Side chain swaps in an antibody Fv against a MurR/RpiR family regulator

The target is a MurR/RpiR family transcriptional regulator from Hyphomicrobiales, possibly a single domain of it.

Target sequence: MLIAKRELILPAKLETVARVMFAEPDYVAFENSASIARRCNVSTTTLSRLAPRLGFRSFKEMQNCFRNHILDRKAQRKPS

Starting heavy (HC) and light (LC) variable domains, each numbered sequentially: VH: EVKLLESGPGLVAPSESLSITCTISGFSITSNHVSWIRQPPGKGLEWLGVILYNGKTNFNSLFKSRLSITRDNSKSQVFLEMDSLQTDDTAMYYCAKIRGFRGFDYWGQGTSVTVSS VL: EIVMTQSPKFMSTSIGDRVNITCKATQNVLFFVTWYQQKPGQSPQALIFLAMFRYTGVPARFTGSGSGTDFTLTINNVKSEDLADYFCLQLFSDYATFGSGTKLEIK

Every structure here, and every gain, loss or lack of change, is a computational estimate and not a measurement.

What does HC R102K do to the starting design, our first reference? This CDR-H3 arginine forms a salt bridge with target E61, lies against G55 and hydrogen bonds to its backbone. The swap is predicted to be harmless. The pose shifts and lysine keeps only the packing on G55, so the salt bridge appears dispensable. The reference stays.

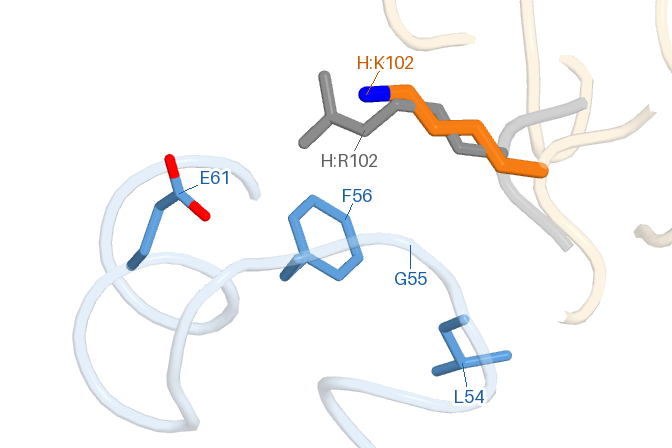
HC R102K near target L54, G55, F56 and E61, with the old side chain gray, the new one orange and target residues blue. Here and below, any dashes link polar atoms that lie close in one sampled model; a bond that most other predictions lack is treated as absent in the text.

How does LC F53S+A96G fare? F53, in CDR-L2, rests on target F56, C65, F66 and H69, while A96, in CDR-L3, has no steady contact. The pair is predicted to be harmful and is dropped. No reliable pose emerges. Removing a ring from a largely hydrophobic patch is a plausible cause, but the glycine could also contribute.

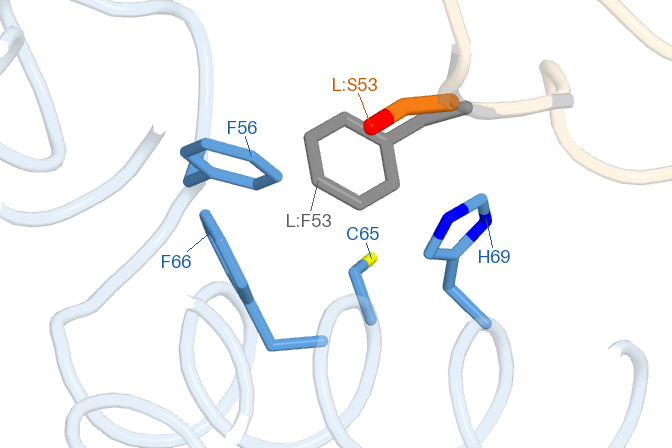
LC F53S, laid onto the reference pose, with target F56, C65, F66 and H69.

What about LC L50I, which moves the branch point of a CDR-L2 side chain touching target L54 and F56? The prediction is a harmless swap, leaving the reference as it is. In a shifted pose, isoleucine keeps both partners and adds F22. Either aliphatic shape seems to suit this nonpolar surface.

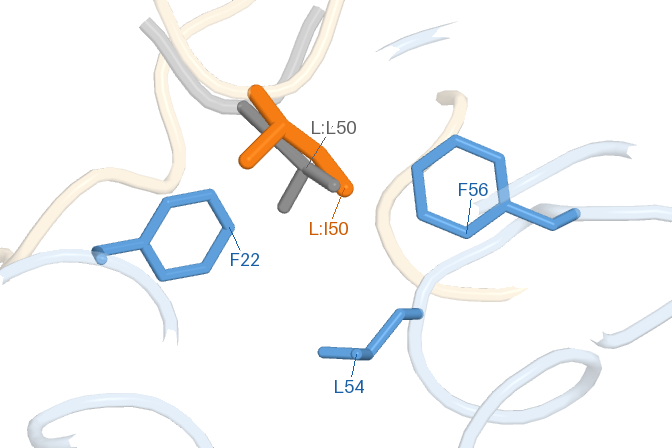
LC L50I beside target F22, L54 and F56.

What happens with LC M52L+F53Y? M52 lies on target F22 and H69, next to F53 on its aromatic patch. This mutant is predicted to be harmful and is set aside. Its placement is too uncertain to read contacts from, and the pair alone cannot tell us which swap is responsible.

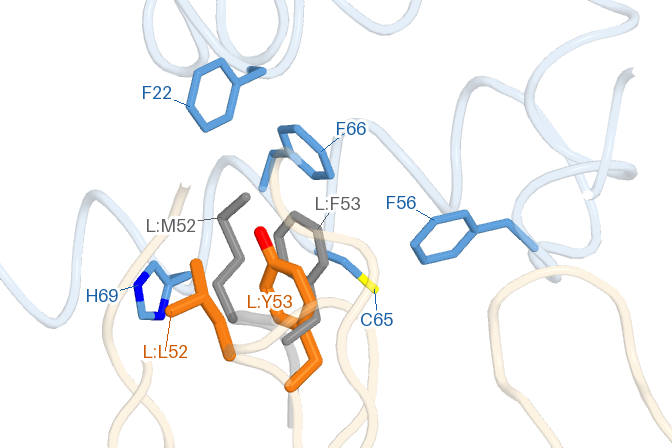
LC M52L+F53Y with target F22, F56, C65, F66 and H69.

Does HC I98G matter, given that this CDR-H3 isoleucine has no steady contact with the target? It is predicted to be harmless, and the reference is unchanged. The pose moves: glycine grazes target M1, HC H33 settles against M1, and LC L50 leaves target L54. These small exchanges may cancel out.

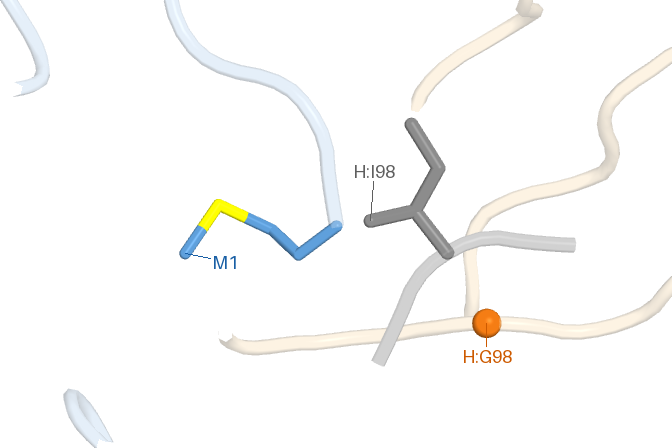
HC I98G and target M1.

Where does LC F53Y+L91Q take us? It combines a hydroxyl on the ring facing target F56, C65, F66 and H69 with a polar replacement in CDR-L3, where L91 makes no lasting contact. The combination is predicted to be harmful and is discarded. Again the complex has no trustworthy pose, and again two swaps share the suspicion.

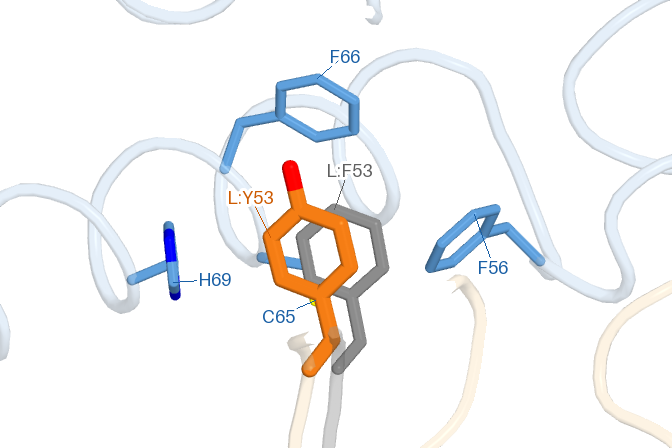
LC F53Y, from the mutant with L91Q, beside target F56, C65, F66 and H69.

And LC F53Y alone, on that same patch? The single swap is also predicted to be harmful, so phenylalanine stays. With no dependable pose we can only infer why: the site may lack room for the hydroxyl, or a partner for it. Tyrosine is enough to account for both earlier losses that include it, which leaves M52L and L91Q unjudged.

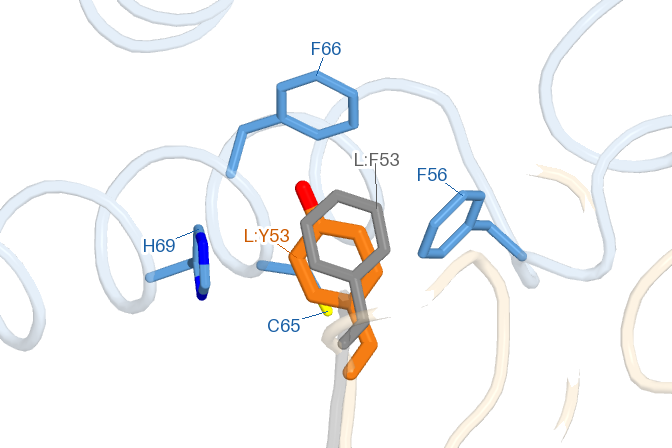
LC F53Y with target F56, C65, F66 and H69.

What should we expect of HC R99G+R102K? R99, in CDR-H3, sits near the like charge of target R57, and R102 engages G55 and E61. Together the swaps are predicted to be harmless, and neither is kept. Glycine just brushes G55, while lysine packs there and bonds to its backbone. As the pose shifts, LC L30 gains target F22, LC F31 gains M21, and LC M52 loses F22. Relief of repulsion brings no evident net benefit.

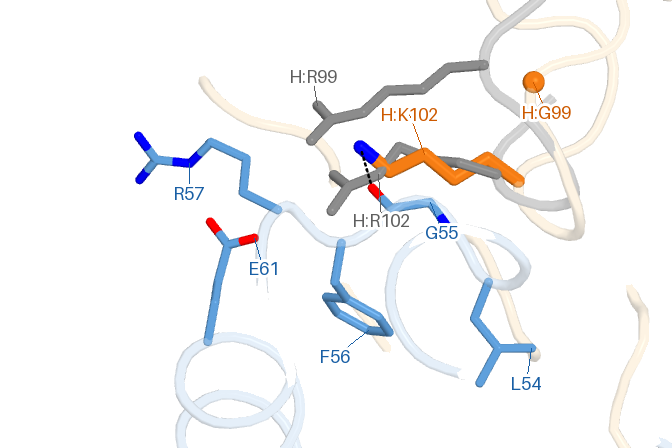
HC R99G+R102K near target L54, G55, F56, R57 and E61.

How is a larger ring received in HC F101W, where the CDR-H3 phenylalanine touches target R53 and L54? The swap is predicted to be harmless, and the reference holds. Tryptophan keeps those partners and extends to L8, I9 and L10, while LC M52 picks up F66. There is evidently room here, but more contact need not mean a better design.

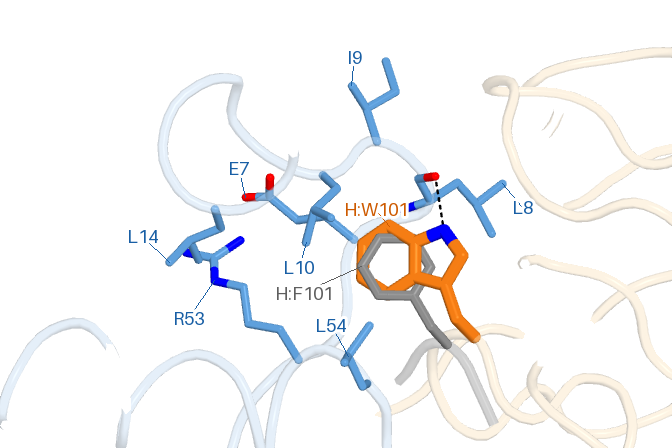
HC F101W among target E7, L8, I9, L10, R53 and L54.

What comes of LC S93E, which puts a charge on a CDR-L3 position with no steady contact? Harmless is again the prediction, and the swap is not adopted. Glutamate forms a salt bridge with target K5. Such a pair may earn little if it is exposed, since water competes for both charges.

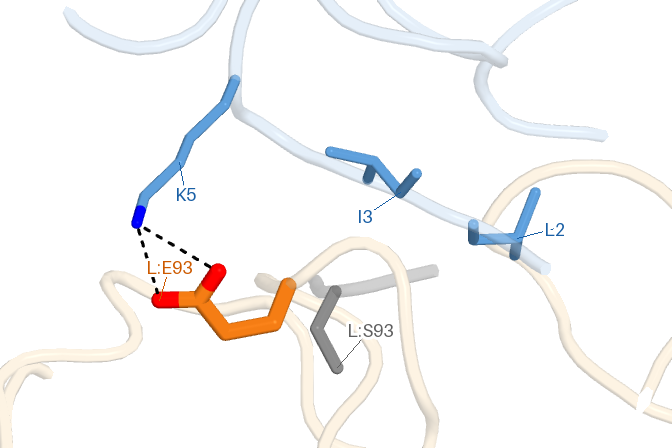
LC S93E near target L2, I3 and K5.

What does LC F31M do, replacing a CDR-L1 ring that lies on target A18 and F22? It is predicted to be very helpful, and this mutant becomes the reference. Methionine keeps the same partners, and the new contacts arise elsewhere: HC L52 meets target E7 and L8, and HC N58 meets L8. A slimmer, flexible side chain may let the Fv settle so that the heavy chain reaches this helix.

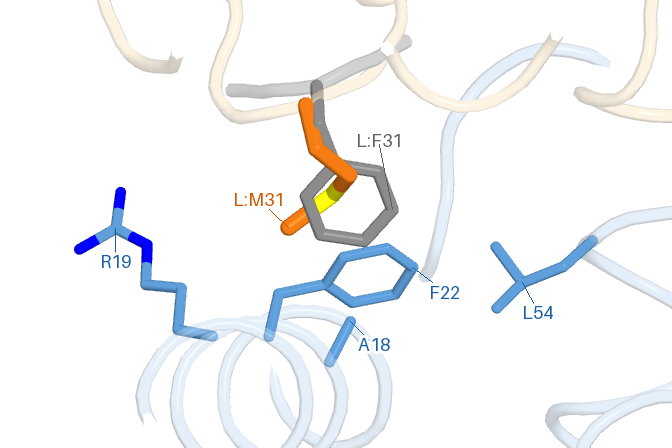
LC F31M against target A18, R19, F22 and L54.

What about its neighbor, with LC L30E? The leucine packs against target E15 and R19, which carry opposite charges. This swap is predicted to be severely harmful and is rejected. No convincing pose remains. Glutamate might have paired with R19, but it probably suffers from the nearness of E15 and gives up leucine's nonpolar packing.

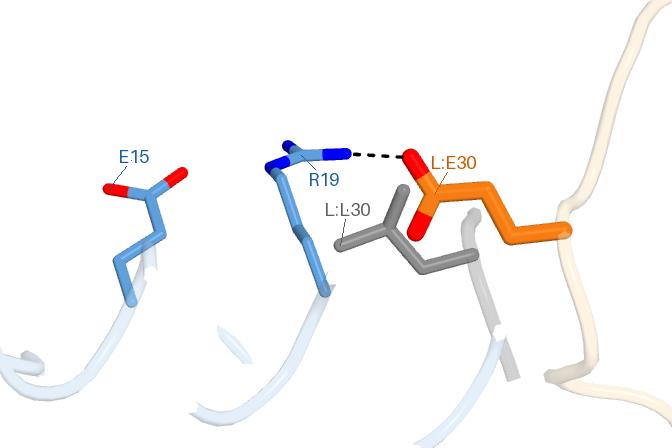
LC L30E with target E15 and R19.

How does HC R102M compare with the reference? Here the arginine bridges to target E61, packs on G55 and hydrogen bonds to the backbones of L54 and G55. The swap is predicted to be helpful and joins LC F31M in a new reference. Methionine lies on G55 and F56, HC F101 now makes the backbone bond to L54, and LC L50 loses its contact with L54. Since lysine made no difference earlier, the gain plausibly comes from setting an uncharged, hydrophobic chain against F56.

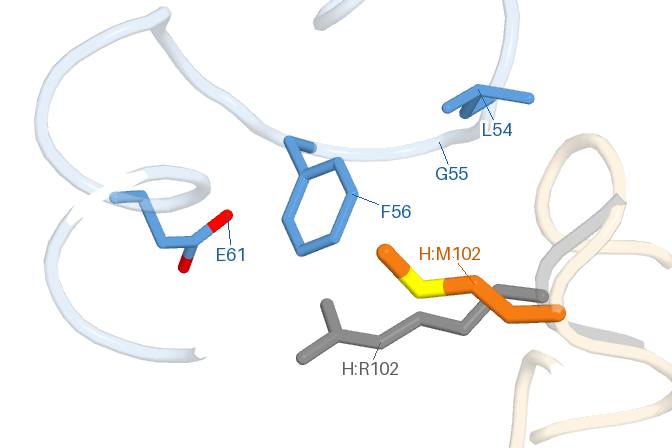
HC R102M near target L54, G55, F56 and E61.

What follows from HC G100Q+F101K? G100 only skims target R53, L54 and G55, while F101 now packs on L8, I9, L10 and L54 and shares a backbone hydrogen bond with L54. The pair is predicted to be helpful, and both swaps enter the reference. Glutamine packs properly where glycine skimmed. Lysine keeps the packing and bond at L54 and adds a hydrogen bond to the L8 backbone, and LC L50 regains target L54. Fuller packing and the new bond may both count, but neither swap is tested alone.

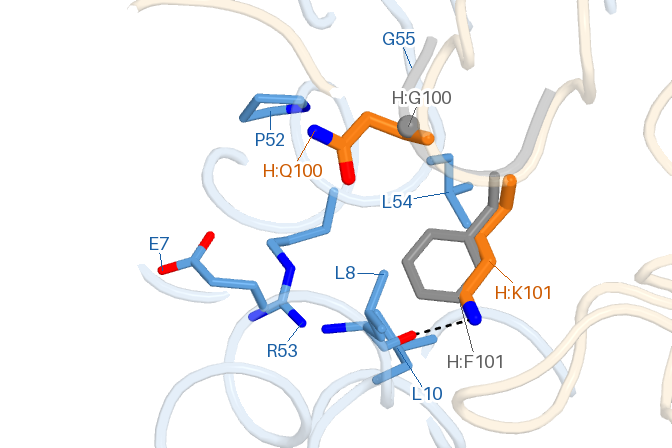
HC G100Q+F101K among target E7, L8, L10, R53, L54 and G55.

What does LC F53W do, with the phenylalanine now resting on target F22, C65, F66 and H69? The prediction is that it is strongly harmful, so the reference stands. Tryptophan retains these partners and adds F56, while LC M52 loses F66. The contacts hardly explain so large a loss, though the bulkier ring may strain a close fit.

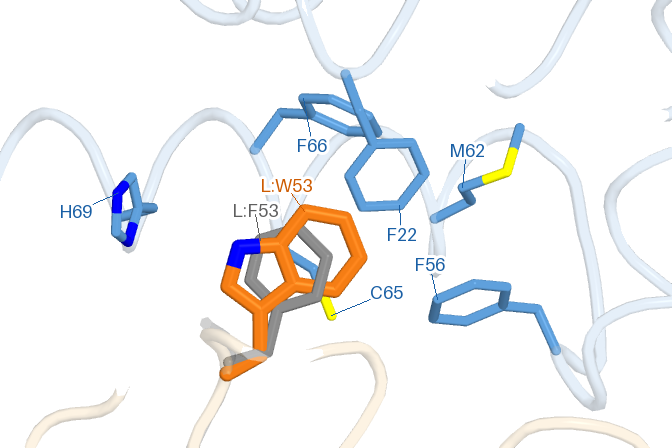
LC F53W with target F22, F56, C65, F66 and H69.

The best design therefore carries LC F31M and HC G100Q+F101K+R102M. It is predicted to be far better than the start, with a confidently modelled interface.

Its sequences are: VH: EVKLLESGPGLVAPSESLSITCTISGFSITSNHVSWIRQPPGKGLEWLGVILYNGKTNFNSLFKSRLSITRDNSKSQVFLEMDSLQTDDTAMYYCAKIRQKMGFDYWGQGTSVTVSS VL: EIVMTQSPKFMSTSIGDRVNITCKATQNVLMFVTWYQQKPGQSPQALIFLAMFRYTGVPARFTGSGSGTDFTLTINNVKSEDLADYFCLQLFSDYATFGSGTKLEIK

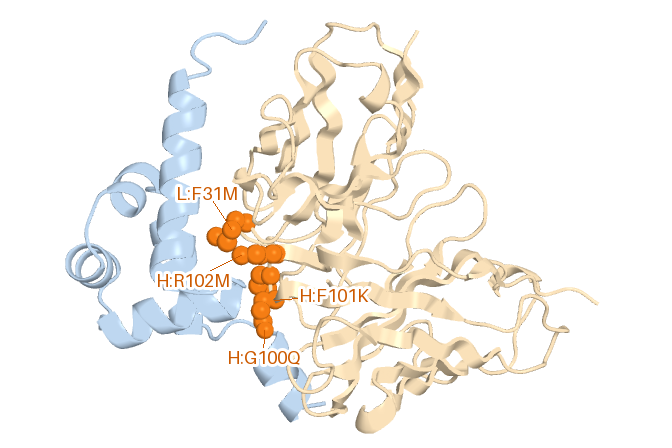
The final complex, with the target pale blue, the binder pale orange and the changed side chains as orange spheres.

So what does this target want? The predictions favor hydrophobic coverage of target F22, L54, F56, C65, F66 and H69, chiefly by LC F49, L50, M52 and F53. LC 50 accepts leucine or isoleucine, but at LC 53 phenylalanine beats everything tried. In CDR-L1 they favor leucine at LC 30 against target E15 and R19, and flexible methionine at LC 31 against A18 and F22.

In CDR-H3 they favor methionine at HC 102 on target F56, with glutamine and lysine together at HC 100 and 101, packing along R53 to G55 and bonding to exposed backbone. HC L52 and Y53 complete the modelled interface around target E7.

The predictions argue against tyrosine, tryptophan and probably serine at LC 53, and against glutamate at LC 30. They give little reason to chase salt bridges or extra bulk for their own sake.